The target is an IPExxxVDY family protein from Bacteroidota.

Target sequence: MHETTAMARKKLISEPLSYPDLGIIGISSQLKDYRLAYHINLTAALSLTRLDDLPVYQEKEGTLPEFPLFAYYECNRRLHFYLIGNSNHTAKLVPAYRQADYFLLTKGPFDPEHLDSLLRTIRKIEGVQLAFNVEGAKVKNLEGIMTDLELHLVGKGV

Starting nanobody, numbered sequentially along the chain: QVQLQESGGGLVQAGGSLRLSCAASAADISGYYFGWYRQAPGKERAAAAAADSSGDTWAADSVKGRFTISRDNAKNTVYLQMNSLKPEDTAVYYCAALDDDDPREIYWGQGTQVTVSS

Here is the predicted structure of the unmutated complex.
Amino acid sequence: MHETTAMARKKLISEPLSYPDLGIIGISSQLKDYRLAYHINLTAALSLTRLDDLPVYQEKEGTLPEFPLFAYYECNRRLHFYLIGNSNHTAKLVPAYRQADYFLLTKGPFDPEHLDSLLRTIRKIEGVQLAFNVEGAKVKNLEGIMTDLELHLVGKGV
Amino acid sequence: QVQLQESGGGLVQAGGSLRLSCAASAADISGYYFGWYRQAPGKERAAAAAADSSGDTWAADSVKGRFTISRDNAKNTVYLQMNSLKPEDTAVYYCAALDDDDPREIYWGQGTQVTVSS
């Protein structure tokens, strides 16, 4: 009983540091956000729709910059898709990935072959210069970003 | 840190062929994504062809069937075979590399000029 309880506590503590159901694709593109979303929708058969810009608290700067946000839920796969801009004139969402202008996030049942297929599809878009996988562990403020995203989406159905 | 040097550009008549080379200074390029990009006068740099670390390749619609990217990991070299060249292919061609395991840096070559005369 003690060992089971201790393992349950360790599992609960470690889960906030892990996002096993999250895929992240960095995208380098000079396309405007609505044009990139259009091309992603066309080539990957998604229906990303613009939402209110995503406010993300940046603790070091003490600011709450807002970033472009598009969302889509694919019920057949139970996958959420979010396209988020990395820049807003004055701030970067993830400064360590300066070559990324956007991030496409997938959240839901993990399928690495689907994520890889999505990456290859995005790489073929004429206005996309580069696309690449981003390991969540290398995004310093991933937990803060995901918390702010979840709060922003409350009551919006996506 | 990867340094890239393109070679093989030049003047060629329409319908001709060229092979571009991109020599990389890395000890092992097997984990890298490579792309060939081109920039025509007055236009933005655009992707022409790419090869990922698993060996899969891609080419833009405008060059599909005519351009083929390949890589020789033993020689740390990436190639672009350009066949059936058209005047529209005239551009500076750049090689770029990205570590698929740590994609925070993009490494660019200095470019090589390709001129296709009609």

Every structure and outcome here reflects how a computer model saw the interface, and none was measured in a laboratory.

## Round 1: D52S+L98F

With D52S+L98F, the nanobody was predicted to bind more weakly than the starting design, which served as the first template. Asp52 in CDR2 had formed a salt bridge with Arg120 on a target helix, while Leu98 in CDR3 lay against Phe132 on a target strand. The variant had no reliable pose, so its contacts were unknown. Serine gave up a charge and phenylalanine added bulk; either could have been costly.

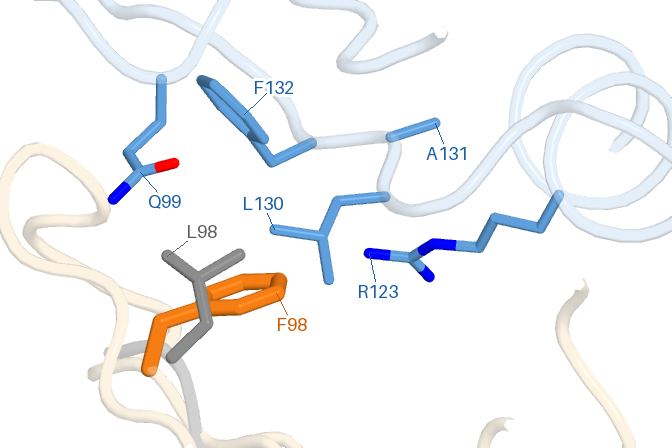
L98F near target Leu130, Ala131 and Phe132, with the old side chain in gray, the new one in orange and target residues in blue. The close-ups each come from a single predicted structure, whose polar contacts are dashed; the discussion ignores those that don't recur across predictions.

## Round 2: P103Y

P103Y made the modelled interaction weaker. Pro103 in CDR3 had nestled against the target's Tyr97 and Phe132, with its backbone hydrogen-bonded to Gln99. The tyrosine variant could not be placed with confidence. Proline stiffens a loop and fits compactly against aromatic rings, and tyrosine probably reproduced neither property.

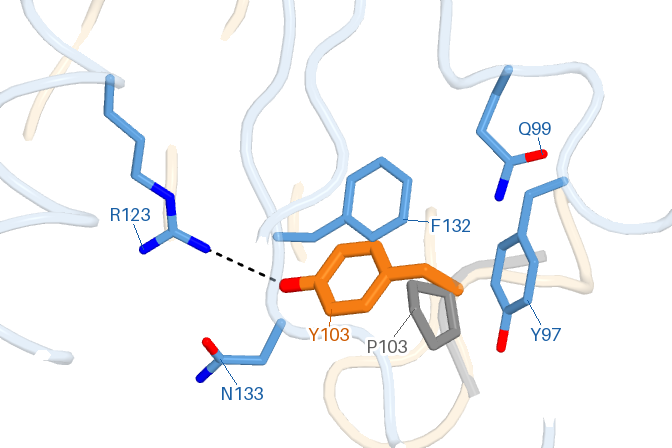
P103Y beside target Tyr97, Gln99 and Phe132.

## Round 3: D101N+R104Y

The CDR3 pair D101N+R104Y was predicted to bind more weakly. Asp101 had hydrogen-bonded through its backbone to target Lys138, and Arg104 had rested on Ala96 and Tyr97 in a target loop. No dependable pose emerged. Asparagine could in principle have kept a backbone bond, which cast suspicion on Tyr104, but the mutations were not tested separately.

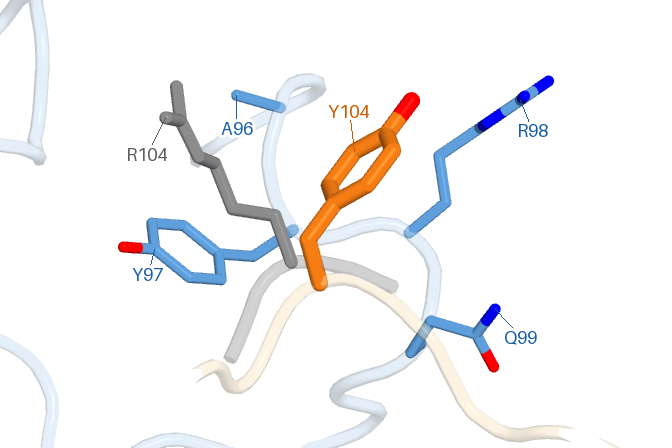
R104Y beside target Ala96, Tyr97, Arg98 and Gln99.

## Round 4: D102L+E105L

The modelled interaction got weaker with D102L+E105L. In CDR3, Asp102 had only grazed target Lys138, and Glu105 had brushed Arg98 and Gln99. Such marginal contacts did not explain why the pose became uncertain, although trading exposed acids for leucines may have disturbed the loop.

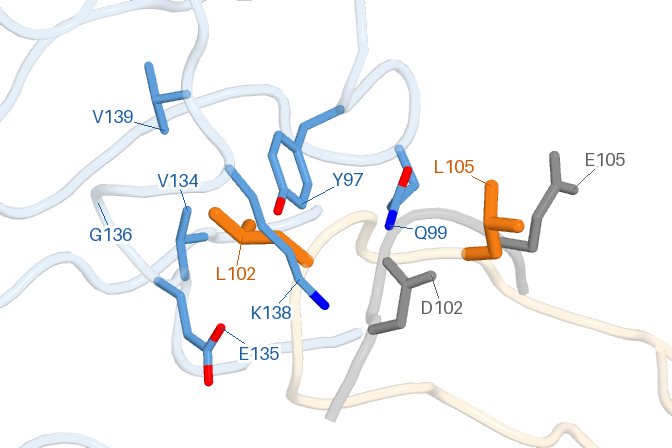
E105L and D102L, with target residues including Tyr97, Gln99 and Lys138.

## Round 5: S54I+E105K

S54I+E105K left predicted binding about the same. In CDR2, Ile54 leaned on target Arg120, which serine had hardly reached, while Lys105 made no lasting contact. Elsewhere, the binder's Tyr33 lost its packing on target Leu130, and its Trp58 came away from target Arg123. The gain and losses may have cancelled, and the template was kept.

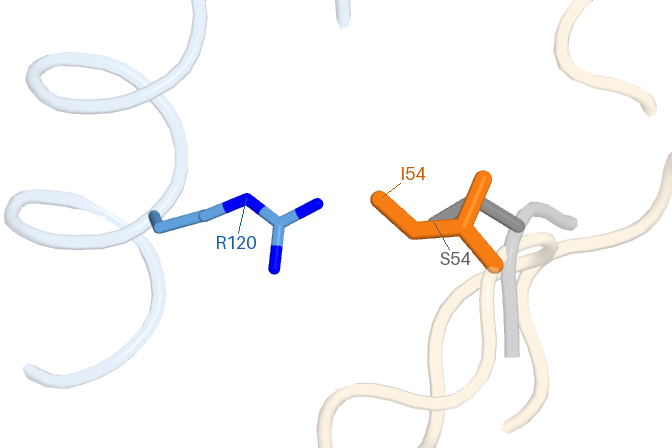
S54I next to target Arg120.

## Round 6: L98D

The L98D variant was predicted to bind more weakly. Leucine's nonpolar contact with target Phe132 gave way to an uncertain pose. A carboxylate is costly to bury against an aromatic ring, so this position likely needed a hydrophobic side chain.

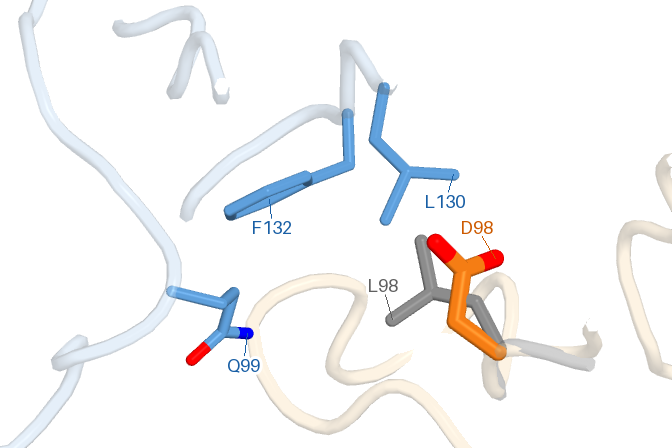
L98D near target Gln99, Leu130 and Phe132.

## Round 7: R104D

R104D weakened the modelled interaction, and the variant found no convincing pose. Arginine's long side chain had lain along target Ala96 and Tyr97. Aspartate was probably too short to cover that surface, and it also put another negative charge into an already acidic CDR3.

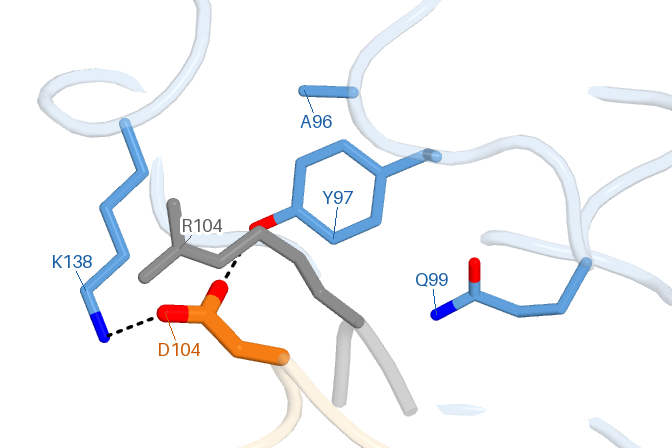
R104D near target Ala96, Tyr97 and Gln99.

## Round 8: D56Y

With D56Y, the nanobody was predicted to bind more tightly. Asp56 in CDR2 had both touched target Arg120 and formed a salt bridge with it. Tyrosine gave up the bridge but kept the packing and added a hydrogen bond to Lys124, a turn further along the helix. Its longer reach apparently outweighed the lost charge in this pose. This variant became the template.

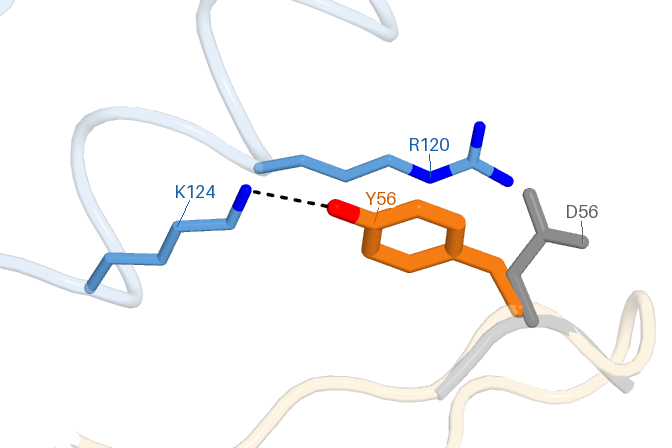
D56Y beside target Arg120 and Lys124.

## Round 9: D52Y+E105W

D52Y+E105W made the modelled interaction much weaker than the template's. Asp52 had paired with target Arg120, whereas Glu105 had scarcely reached Gln99. The variant lacked a trustworthy pose. Removing the remaining salt bridge to Arg120 may have mattered, as may fitting large rings into an otherwise unchanged interface.

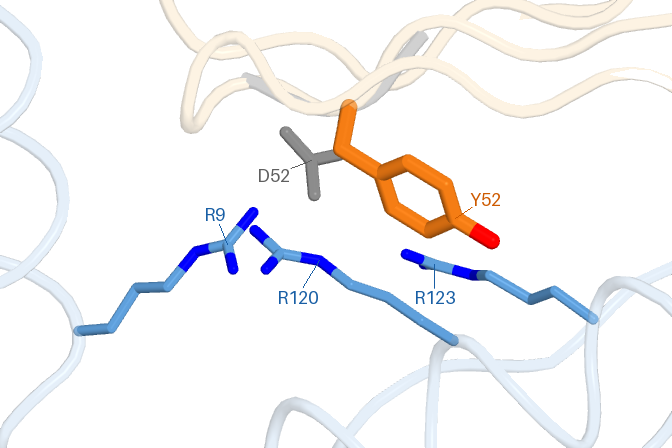
D52Y near target Arg9, Arg120 and Arg123.

## Round 10: S54D+Y56D+W58F+I106T

The combination S54D+Y56D+W58F+I106T was predicted to bind far more weakly. In the template, Ser54 hydrogen-bonded to target Arg120, Tyr56 spanned Arg120 and Lys124, and Trp58 covered Arg123 and Lys124. Ile106 in CDR3 sat against target Gln99 and Leu130. The smaller replacements plausibly thinned the packing in both loops, but the pose was too uncertain to show where.

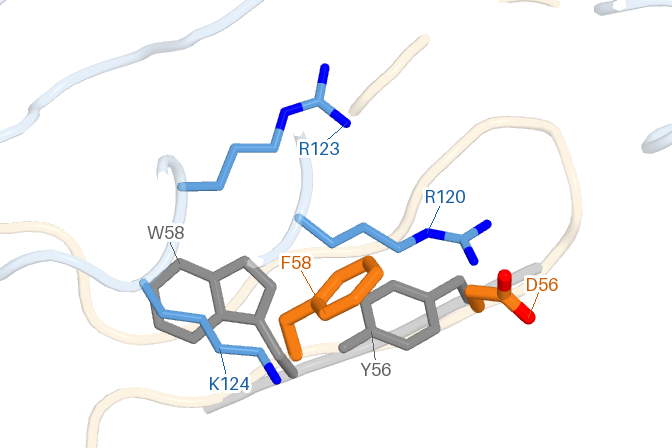
W58F and Y56D near target Arg120, Arg123 and Lys124.

## Round 11: W58R

On its own, W58R left the modelled interaction much weaker. Tryptophan had offered a broad ring to the long side chains of target Arg123 and Lys124. Arginine removed that ring and brought a positive charge toward a basic helix. With the rest of CDR2 unchanged, it apparently had no way to compensate, and no stable placement was found.

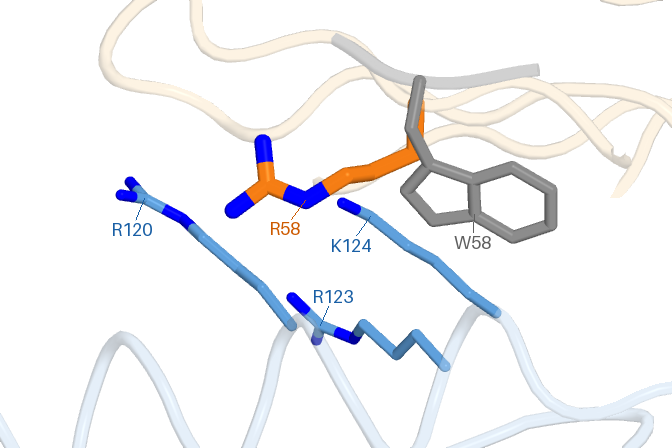
W58R facing target Arg120, Arg123 and Lys124.

## Round 12: D52W+S54N+Y56R+R104Y

Much weaker binding was predicted for D52W+S54N+Y56R+R104Y. The mutations replaced the CDR2 residues that held target Arg120, along with the CDR3 arginine on target Ala96 and Tyr97. The pose was unresolved. Removing an acid and adding a base beside Arg120 may have been unfavorable, though no single mutation could be blamed.

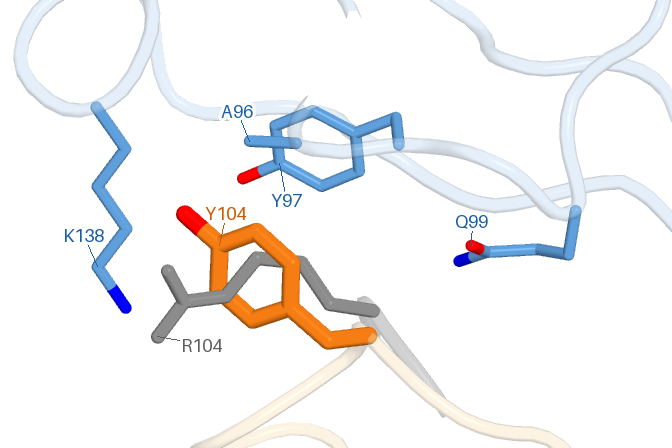
R104Y near target Ala96, Tyr97 and Gln99.

## Round 13: W58R+E105W

W58R+E105W was predicted to bind far more weakly and gave no reliable pose. As in round 11, the tryptophan covering target Arg123 and Lys124 was gone. A new tryptophan at binder position 105, previously on the fringe of target Gln99, did not make up for it.

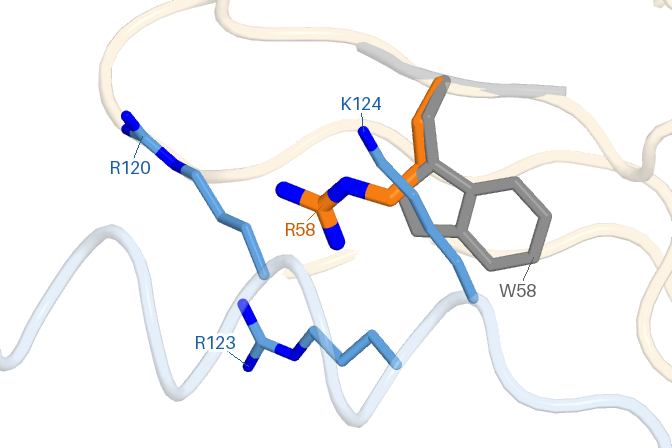
W58R beside target Arg120, Arg123 and Lys124.

## Round 14: Y56T+P103F

The modelled interaction became much weaker with Y56T+P103F, and the binder's position was uncertain. Threonine was probably too short to span target Arg120 and Lys124 as tyrosine had. Phenylalanine displaced the proline lying against target Tyr97 and Phe132. The result agreed with round 2, although either mutation could have contributed.

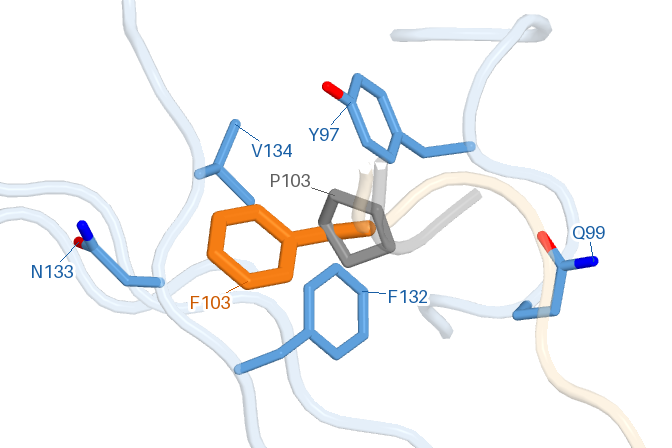
P103F near target Tyr97, Gln99 and Phe132.

## Round 15: D52G+Y56F+D101N+R104Y

D52G+Y56F+D101N+R104Y was predicted to bind much more weakly, with no credible pose. Glycine removed the charge paired with target Arg120, and phenylalanine lacked the hydroxyl for bonding to target Lys124. The CDR3 mutations, near target Lys138 and Tyr97, repeated the unfavorable pair from round 3. Their separate costs could not be untangled.

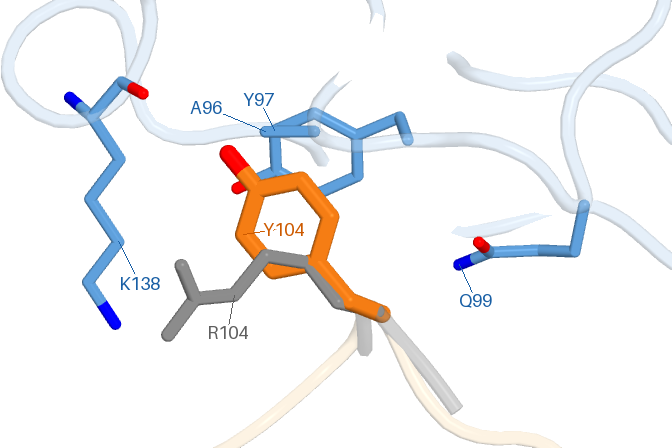
R104Y with target Ala96, Tyr97, Gln99 and Lys138.

## Round 16: S53P+S54D+Y56D+R104I

S53P+S54D+Y56D+R104I greatly weakened the modelled interaction and left the pose in doubt. Ser53 had made no regular target contact, but proline could have bent CDR2, where Ser54 and Tyr56 had engaged target Arg120. Isoleucine, like the other replacements for Arg104, may have failed to match its reach over target Ala96 and Tyr97.

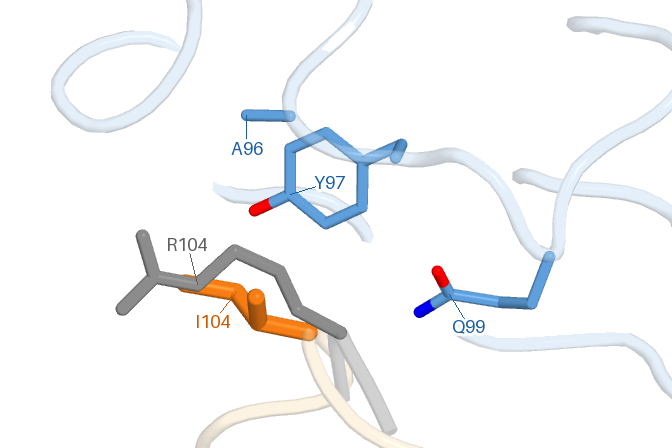
R104I beside target Ala96, Tyr97 and Gln99.

## Round 17: D52Y+Y56D+W58R+E105W

With D52Y+Y56D+W58R+E105W, the nanobody was predicted to bind more tightly, and it became the new template. The pose shifted. Tyr52 lay against target Arg123, replacing aspartate's salt bridge to Arg120, which the restored Asp56 only skimmed. Where Trp58 had packed on the helix, Arg58 hydrogen-bonded to the backbone of target Lys124 and Ile125 and formed a salt bridge with Glu126. The backbone of Trp105 bonded to target Gln99.

The framework also engaged differently. Its Glu44 hydrogen-bonded to target Gln30, its Ala47 met target Gln129, and the backbone of its Asp61 bonded to target Glu126. In exchange, the binder's Tyr33 left Arg123, and its Tyr37 and Ser54 lost their hydrogen bonds to the target's Gln129 backbone and Arg120, respectively.

D52Y and W58R had each appeared in much weaker variants, so the mutations seemed to depend on one another. Perhaps Tyr52 took over the packing on Arg123, while the shift let Arg58 reach an acidic partner. No variant isolated those roles.

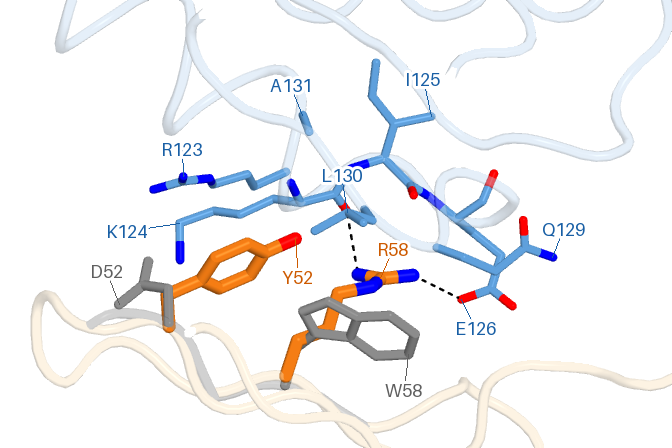
W58R and D52Y with target residues including Arg123, Lys124, Glu126 and Leu130.

## Round 18: D101S+W105E

D101S+W105E made the modelled interaction much stronger, and both mutations were kept. Ser101 preserved aspartate's backbone hydrogen bond to target Lys138. The restored Glu105 lost tryptophan's backbone bond to target Gln99 and hardly touched it. The gains appeared elsewhere: the binder's Tyr52 hydrogen-bonded to the backbone of target Ala131, and its Leu98 regained contact with target Phe132. CDR3 may have settled better against the strand, but the local contacts did not explain the size of the gain, and neither mutation could take sole credit.

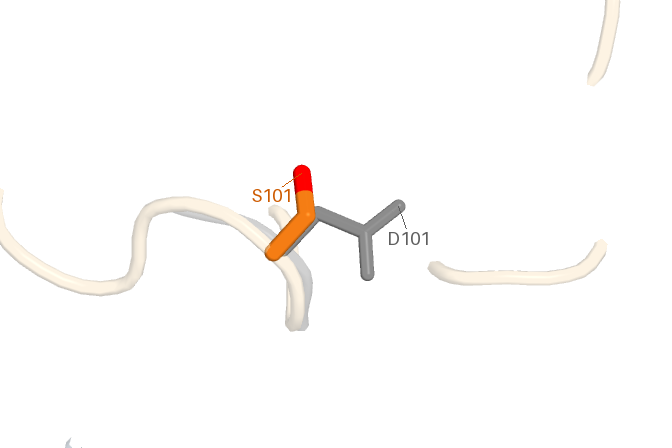
D101S, with no target residue close enough to be drawn.

## What the predictions favor

The round 18 design was the best overall. It differed from the start only by D52Y+W58R+D101S, had a confidently modelled interface and was predicted to bind far more tightly.

Final sequence: QVQLQESGGGLVQAGGSLRLSCAASAADISGYYFGWYRQAPGKERAAAAAAYSSGDTRAADSVKGRFTISRDNAKNTVYLQMNSLKPEDTAVYYCAALDDSDPREIYWGQGTQVTVSS

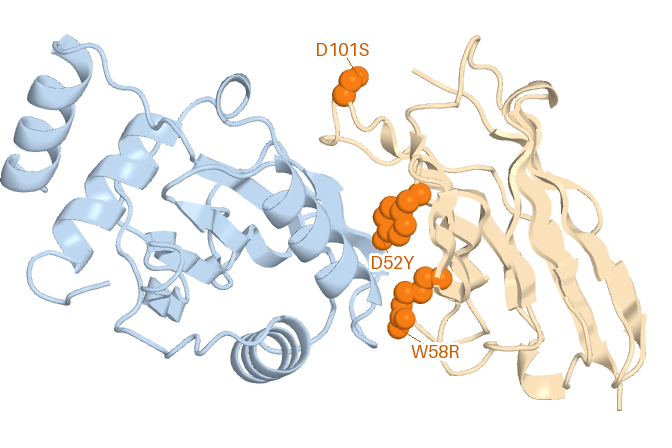
The final complex, with the target in pale blue, the binder in pale orange and side chains that differ from the start as orange spheres.

On the target's basic helix and the loop after it, the predictions favored a matched set of CDR2 side chains. Aromatic Tyr52 covered target Arg123 and Leu130 and bonded to the Ala131 backbone. Acidic Asp56 paired with target Arg120. Long, basic Arg58 bonded to the backbone of target Arg123 and Lys124 and paired with Glu126. Tyr52 and Arg58 were favored only when introduced together, whereas tyrosine at 56 helped in the earlier pose with Asp52 and Trp58.

Around target Tyr97 and Phe132, the predictions favored the original CDR3 residues: hydrophobic Leu98, compact Pro103 and long Arg104, with Ile106 against target Gln99. Position 101 contributed through its backbone, and a small serine was enough there. Further support came from the binder's Tyr33 on target Leu130 and from framework residues Glu44, Ala47 and Asp61, although Asp61 sat close to the like charge of target Glu126.

The changes to avoid, by these predictions, were an acid at binder position 98, an aromatic ring at 103, replacement of Arg104, paired leucines at 102 and 105, and removal of Trp58 without accompanying changes in CDR2.